Side-chain substitutions in a minibinder directed at an ASCH domain

The target was an ASCH domain-containing protein from Alphaproteobacteria.

Target sequence: MNIALKAGLWYAYGRDARQDIQSRTTFQAVIAGERVSTTRFLSWPGHRRWAALKPGDLVRLYADRDMKGNSLVVEIESSRDINLATCSEELIQLWSRCEGWSVSKGRGLGKALGPALWLRHKLVHVDPQTAPAQASLF

Starting minibinder sequence: MTKKQMEAHIKAVREIARDFKKEGEISAKDADKLYEYAEELEEDPDNDDLVDEVRMYIIDIAF

Modelled complex:
């Protein structure tokens, strides 16, 4: 059965060359199950592609800016607004666990960038070329 | 932005420069640029284009 993809997206925010490195690092964290969410600040115009996603949508995420080669598929589990500067301690602790970033980094970015869209997602499929060798041991 | 909101934004920019550099999240060069941006914002607090530029820079270096 073919499952219709809602979108294909590059995971990072995407202007600076170090975003290419960060995108690959994040991509590996998703494969490892260490990162299960993404945060898209509303001050960034590109958030709109992510704001169109709804729970149940399947999204192909690419590691590289040209959106070729290494990719994986996630299912969107939830989408909500979050203000990392002002949200409750309980919520930012959950965000920190899901995003893999510290509470302190989240508070700082929230103060500087304002509200964000926060999407939790679940790994569905990794293309065979992107599967890490050690994933087969688990 | 109100004057009070701009003051809070400038403070947040300086806090990122200090704290993210200390934690190794950004380079010394990145932190220096953020301090320069904070000074520019203080000198031209009605410059909405500069606010947008500073926010985009933070996104580029912190993610």
């Amino acid at each position: 059965m073919n499952i219709a993809l809602k979108a294909g997206l590059w995971y990072a925010y995407g202007r600076d060359a170090r975003q290419d490195i960060q995108s690959r690092t994040t991509f590996q964290a998703v494969i490892a199950g260490e990162r299960v969410s993404t945060t898209r600040f509303l001050s960034w115009p590109g958030h709109r592609r992510w704001a169109a996603l709804k729970p149940g949508d399947l999204v192909r995420l690419y590691a590289d800016r040209d959106m070729k080669g290494n990719s994986l598929v996630v299912e969107i589990e939830s989408s909500r607004d979050i203000n990392l500067a002002t949200c409750s301690e309980e919520l930012i602790q959950l965000w920190s666990r899901c995003e893999g970033w510290s509470v302190s980094k989240g508070r700082g970015l929230g103060k500087a960038l304002g509200p964000a869209l926060w999407l939790r997602h679940k790994l569905v499929h990794v293309d065979p070329q992107t599967a890490p060798a050690q994933a087969s041991l688990f | 932005m109100t004057k009070k909101q701009m003051e809070a934004h400038i403070k947040a920019v300086r806090e990122i420069a200090r704290d993210f550099k200390k934690e190794g999240e950004i380079s010394a060069k990145d932190a220096d640029k953020l301090y320069e941006y904070a000074e520019e914002l203080e000198e031209d607090p009605d410059n909405d284009d500069l606010v947008d530029e500073v926010r985009m820079y933070i996104i580029d270096i912190a993610f």

All structures and effects described here were predicted by modelling, and none was tested experimentally.

The first step changed Ala62 to Tyr in the binder's third helix, and the complex was predicted to be far looser than with the parent, the best design so far. The backbone of Ala62 had hydrogen-bonded to target Lys105. No reliable binding pose emerged with tyrosine, perhaps because its ring lacked room, and alanine was kept.

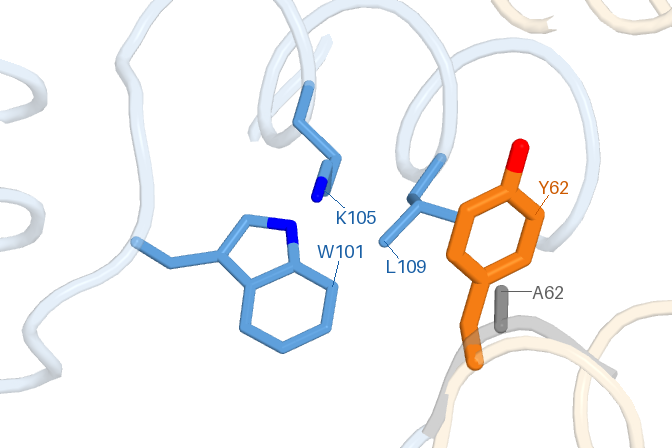
Binder Ala62 to Tyr beside target Trp101, Lys105 and Leu109, with the old side chain in gray, the new one in orange and target residues in blue. The close-ups each come from a single predicted structure, whose polar contacts are dashed; the text follows the consensus of the predictions, so the two can differ.

Were Ala12 to Met adopted in the first helix, the model indicated, the target would be held much more weakly. Ala12 had rested against target Lys111 and Ala112, whereas the variant could not be placed with confidence. Methionine was probably too long for so close an approach and was discarded.

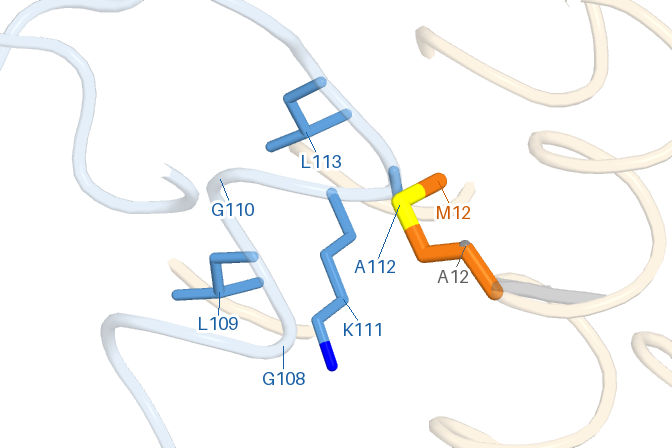
Binder Ala12 to Met, overlaid on the parent's pose, near target residues Gly108 to Leu113.

With Glu25 to Asp and Ser27 to Thr, both in a loop, the binder was predicted to grip the target better. Aspartate preserved the glutamate's salt bridge to target Lys105 and also packed against that lysine, while neither residue at position 27 made a lasting contact. The shorter acid may have fitted more snugly, but the two effects could not be separated. Both substitutions were carried forward.

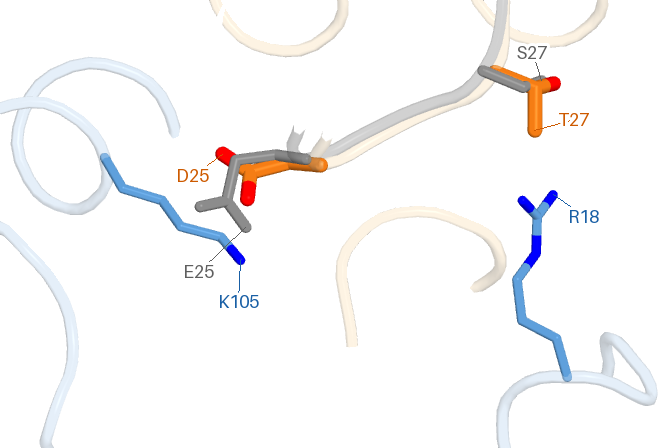
Binder Glu25 to Asp and Ser27 to Thr, with target Arg18 and Lys105.

The complex bearing His9 to Phe, in the binder's first helix, was computed to be tighter than the parent's. Histidine had packed on target Ala112 and hydrogen-bonded to its backbone, and phenylalanine retained only the packing. A nonpolar ring evidently suited this small hydrophobic surface well enough to outweigh the lost bond. This variant became the parent.

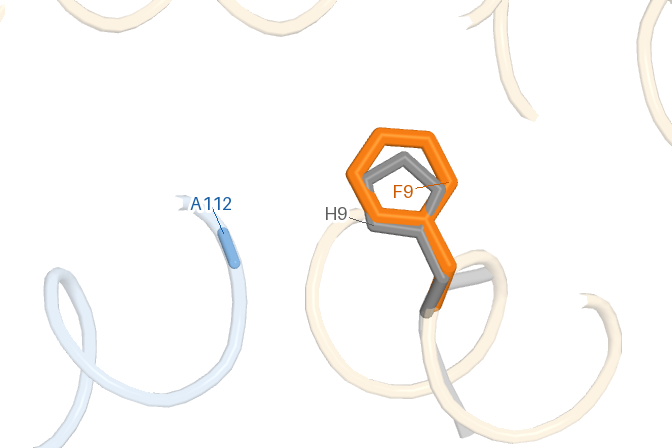
Binder His9 to Phe beside target Ala112.

Should the next step, Phe9 to Ile, be adopted, the target was expected to be held more weakly. Isoleucine made no steady contact where the ring had met target Ala112. Hydrophobicity alone therefore seemed insufficient without the reach of a ring, and Phe9 stayed.

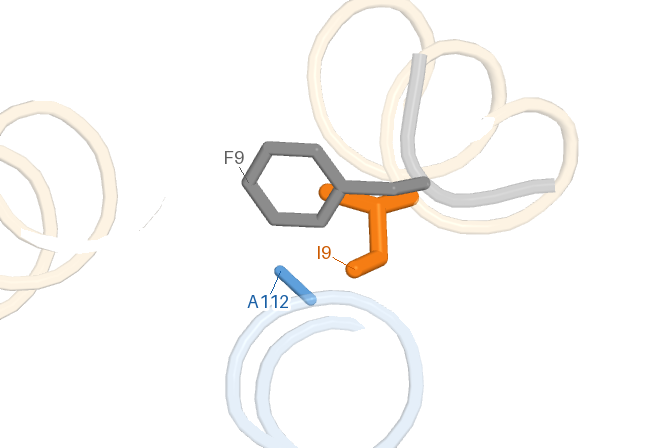
Binder Phe9 to Ile beside target Ala112.

With Glu15 to Gln in the first helix and Phe63 to His at the C-terminus, the binder's modelled grip was far worse. Glu15 had formed a salt bridge with target Lys111, which neutral glutamine only grazed. Phe63 had lain among target Tyr13, Phe41, Leu109 and Leu113, but histidine instead met target Gln22 and Trp101, and the binder's pose shifted. Either change could have been responsible, and neither was retained.

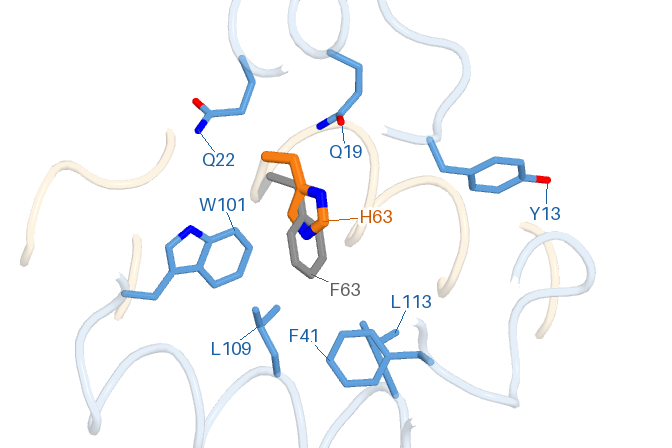
Binder Phe63 to His, with target Tyr13, Gln19, Gln22, Phe41, Trp101, Leu109 and Leu113.

The complex formed with Phe63 to Thr was predicted to be tighter than with the parent. Threonine gave up the ring's contacts with target Tyr13, Phe41 and Leu113, still packed on target Leu109, and hydrogen-bonded through its backbone to target Gln19. A compact residue may have let the chain end settle into that bond, although the contacts did not fully explain why shedding so much packing helped. Thr63 was carried forward.

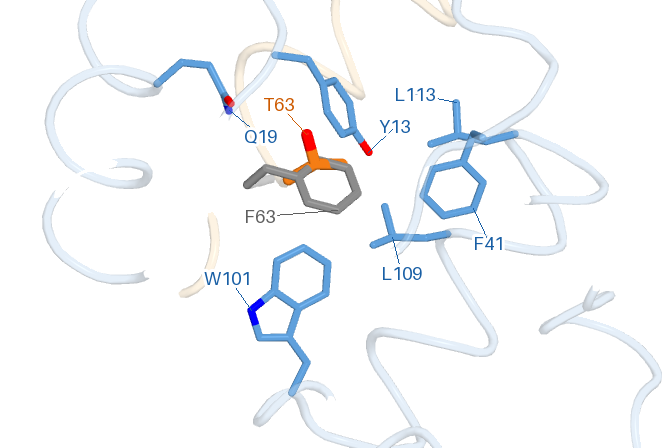
Binder Phe63 to Thr, with target Tyr13, Gln19, Phe41, Trp101, Leu109 and Leu113.

Were Ile16 to Leu adopted in the first helix, the predicted hold on the target would be about equally tight. Packing at this position moved from target Gly108 to Leu109. Meanwhile binder Ala12, Glu15 and Phe20 lost their respective contacts with target Ala112, Lys111 and Gly108. The new packing may have offset these losses, but with no net gain the parent was retained.

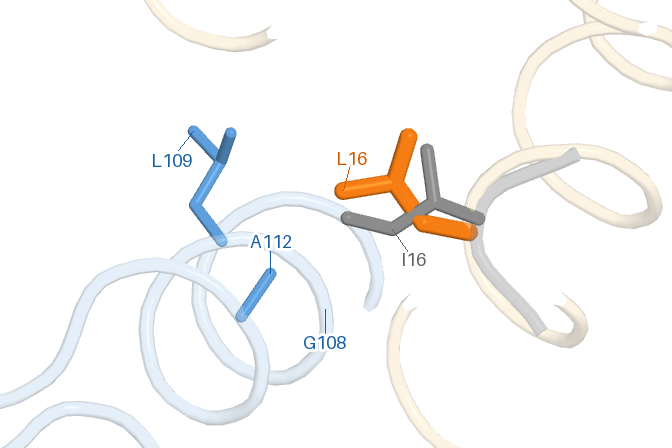
Binder Ile16 to Leu, with target Gly108, Leu109 and Ala112.

With Ala12 to Asn, the binder was expected to grip the target worse. Asparagine still packed on target Lys111 and added a hydrogen bond to its backbone, but lost alanine's contact with target Ala112. The bond apparently did not repay the cost of a larger, polar group in a close-fitting site, so Ala12 remained.

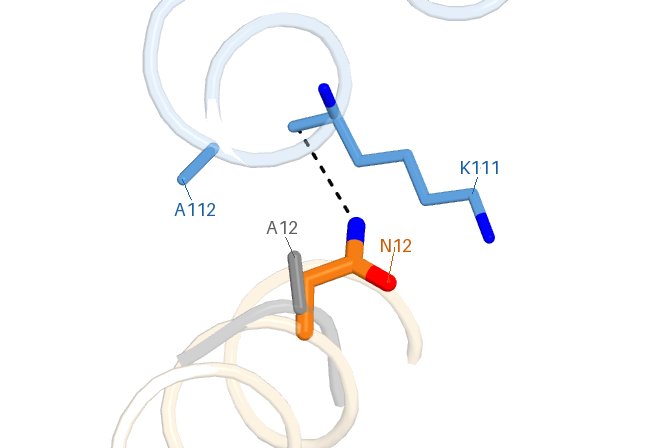
Binder Ala12 to Asn, with target Lys111 and Ala112.

The complex bearing Asp60 to Glu, in the third helix, was predicted to differ little from the parent's. Aspartate had hydrogen-bonded to the backbone of target Arg15, packed on target Asp16, and bonded through its own backbone to target Gln19. The longer glutamate packed on target Gly14 instead. These contacts did not explain the even result, and the substitution was not taken up.

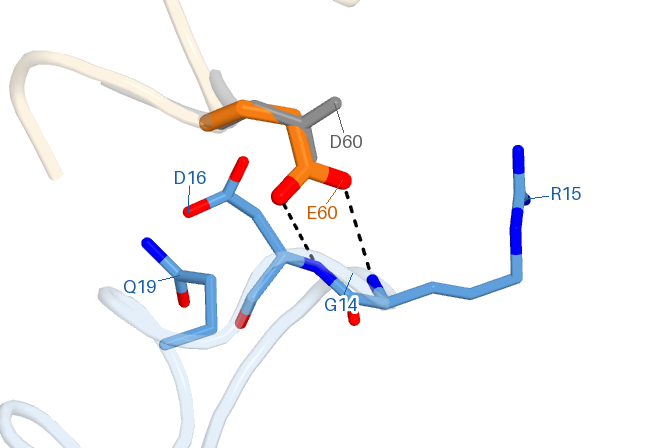
Binder Asp60 to Glu, with target Gly14, Arg15, Asp16 and Gln19.

Should Glu15 to Leu be adopted, the modelling suggested, the target would be held more weakly. The salt bridge to target Lys111 disappeared, and leucine found no stable contact in its place. This pointed to the value of a negative charge opposite the lysine, and glutamate was kept.

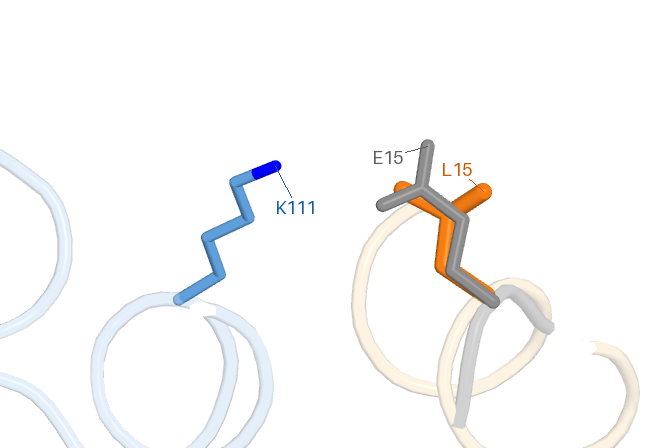
Binder Glu15 to Leu beside target Lys111.

With Ala62 to Gly, the computed grip on the target was far worse. The backbone hydrogen bond to target Lys105 persisted, so the contacts offered no explanation. Glycine's flexibility may have destabilized the end of the binder's helix. Alanine, which had now outperformed both a larger and a smaller residue, stayed in place.

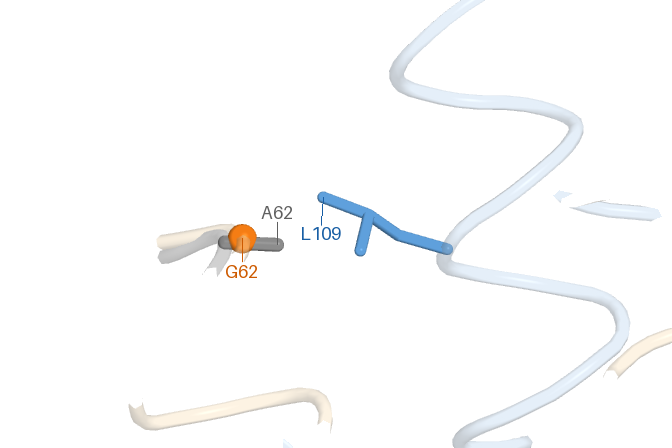
Binder Ala62 to Gly beside target Leu109.

The complex carrying both Phe9 to Ala and Asp60 to Glu was predicted to be far looser than the parent's. Ala9 no longer reached target Ala112, and binder Phe20 lost contact with target Gly108. Glu60 preserved the aspartate's interactions and added packing on target Gly14 and a hydrogen bond to the backbone of target Asp16, though it lay close to that residue's like charge. Because Asp60 to Glu alone had changed little, losing the ring was the likelier cause. The pair was dropped.

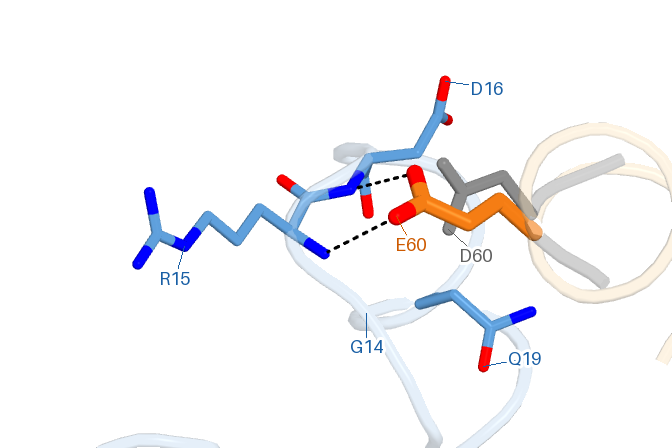
Binder Asp60 to Glu in the doubly substituted variant, with target Gly14, Arg15, Asp16 and Gln19.

Were Glu15 to Phe adopted, the target was expected to be held more weakly. The ring packed on target Gly108, but the salt bridge to target Lys111 was gone. As with leucine, a hydrophobic side chain seemed a poor exchange for the charge pair, and the parent stood.

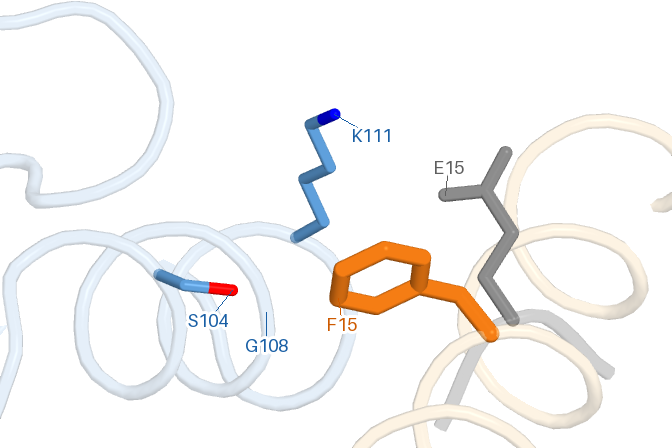
Binder Glu15 to Phe, with target Ser104, Gly108 and Lys111.

With Ala12 to Ile and Phe20 to Ile, both in the first helix, the binder was predicted to grip far worse. In the parent, Ala12 had met target Lys111 and Ala112, and Phe20 had covered target Lys105, Gly108 and Leu109. The variant yielded no dependable pose and was set aside. Crowding at position 12 would have matched earlier steps, but the contribution of Phe20 to Ile could not be isolated.

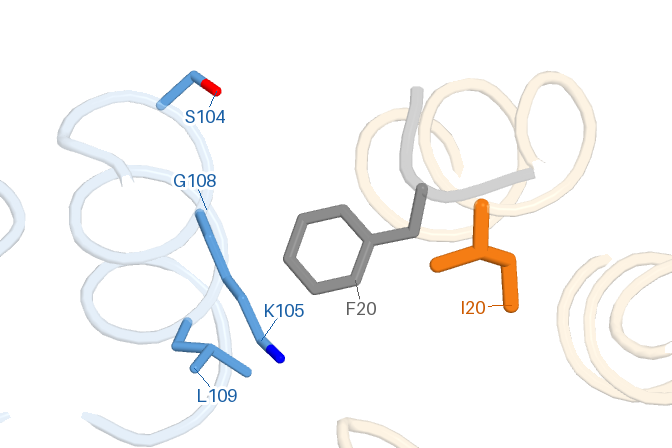
Binder Phe20 to Ile, overlaid on the parent's pose, with target Ser104, Lys105, Gly108 and Leu109.

The complex bearing Ala12 to Met with Ile59 to Leu, the latter in the third helix, was modelled as far looser than the parent's. Met12 still touched target Lys111 and Ala112, and Leu59 added target Phe41 to the isoleucine's contacts with Tyr13, Trp44 and Leu113. However, binder Phe9 left target Ala112, binder Glu15 lost its salt bridge, and binder Arg55 lost its hydrogen bond to the backbone of target Ala112. Methionine, already unfavorable alone, had plausibly wedged the surfaces apart, leaving the effect of Leu59 unknown. Neither substitution was kept.

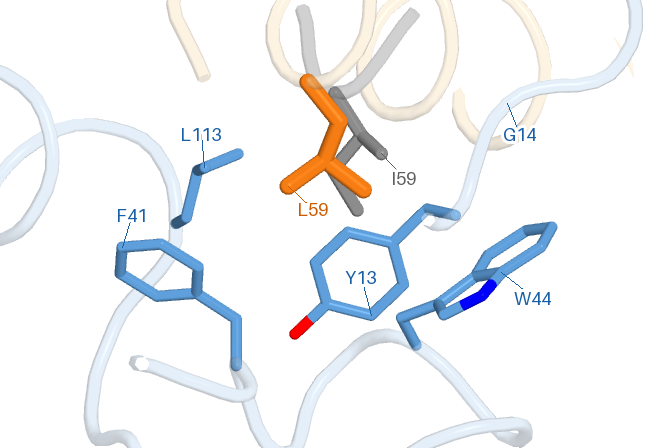
Binder Ile59 to Leu, with target Tyr13, Gly14, Phe41, Trp44 and Leu113.

The best design overall thus combined His9 to Phe, Glu25 to Asp, Ser27 to Thr and Phe63 to Thr. It was predicted to bind far better than the starting design, with a confidently modelled interface.

Final minibinder sequence: MTKKQMEAFIKAVREIARDFKKEGDITAKDADKLYEYAEELEEDPDNDDLVDEVRMYIIDIAT

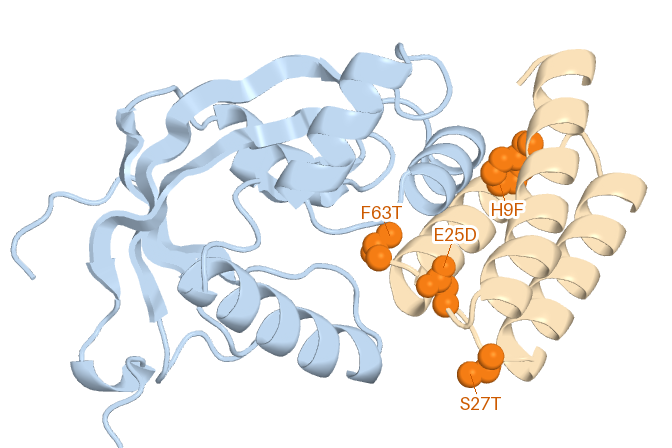
The whole final complex, with the target in pale blue, the binder in pale orange and side chains that differ from the start as orange spheres.

Taken together, the predictions favored a close fit between the binder's first helix and the target's helical stretch from Lys105 to Leu113. On the binder, this meant a nonpolar ring at position 9, alanine at 12, an acid at 15 facing target Lys111, and isoleucine or leucine at 16, with Phe20 packed alongside. Asp25 and Thr27 were favored only as a pair, and neither held a steady contact in the final model.

In the binder's third helix, Arg55, Met56, Ile58 and Ile59 together covered target Tyr13, Trp44 and Leu113, while binder Asp30 and Ile61 engaged target Arg18, although none of these was varied alone. Binder position 60 accepted either acid, 62 favored alanine, and 63 favored threonine over phenylalanine, with the backbone of the last two positions bonding to target Lys105 and Gln19, respectively. The predictions argued against enlarging binder residue 12, removing the ring at 9 or the charge at 15, and placing either tyrosine or glycine at 62.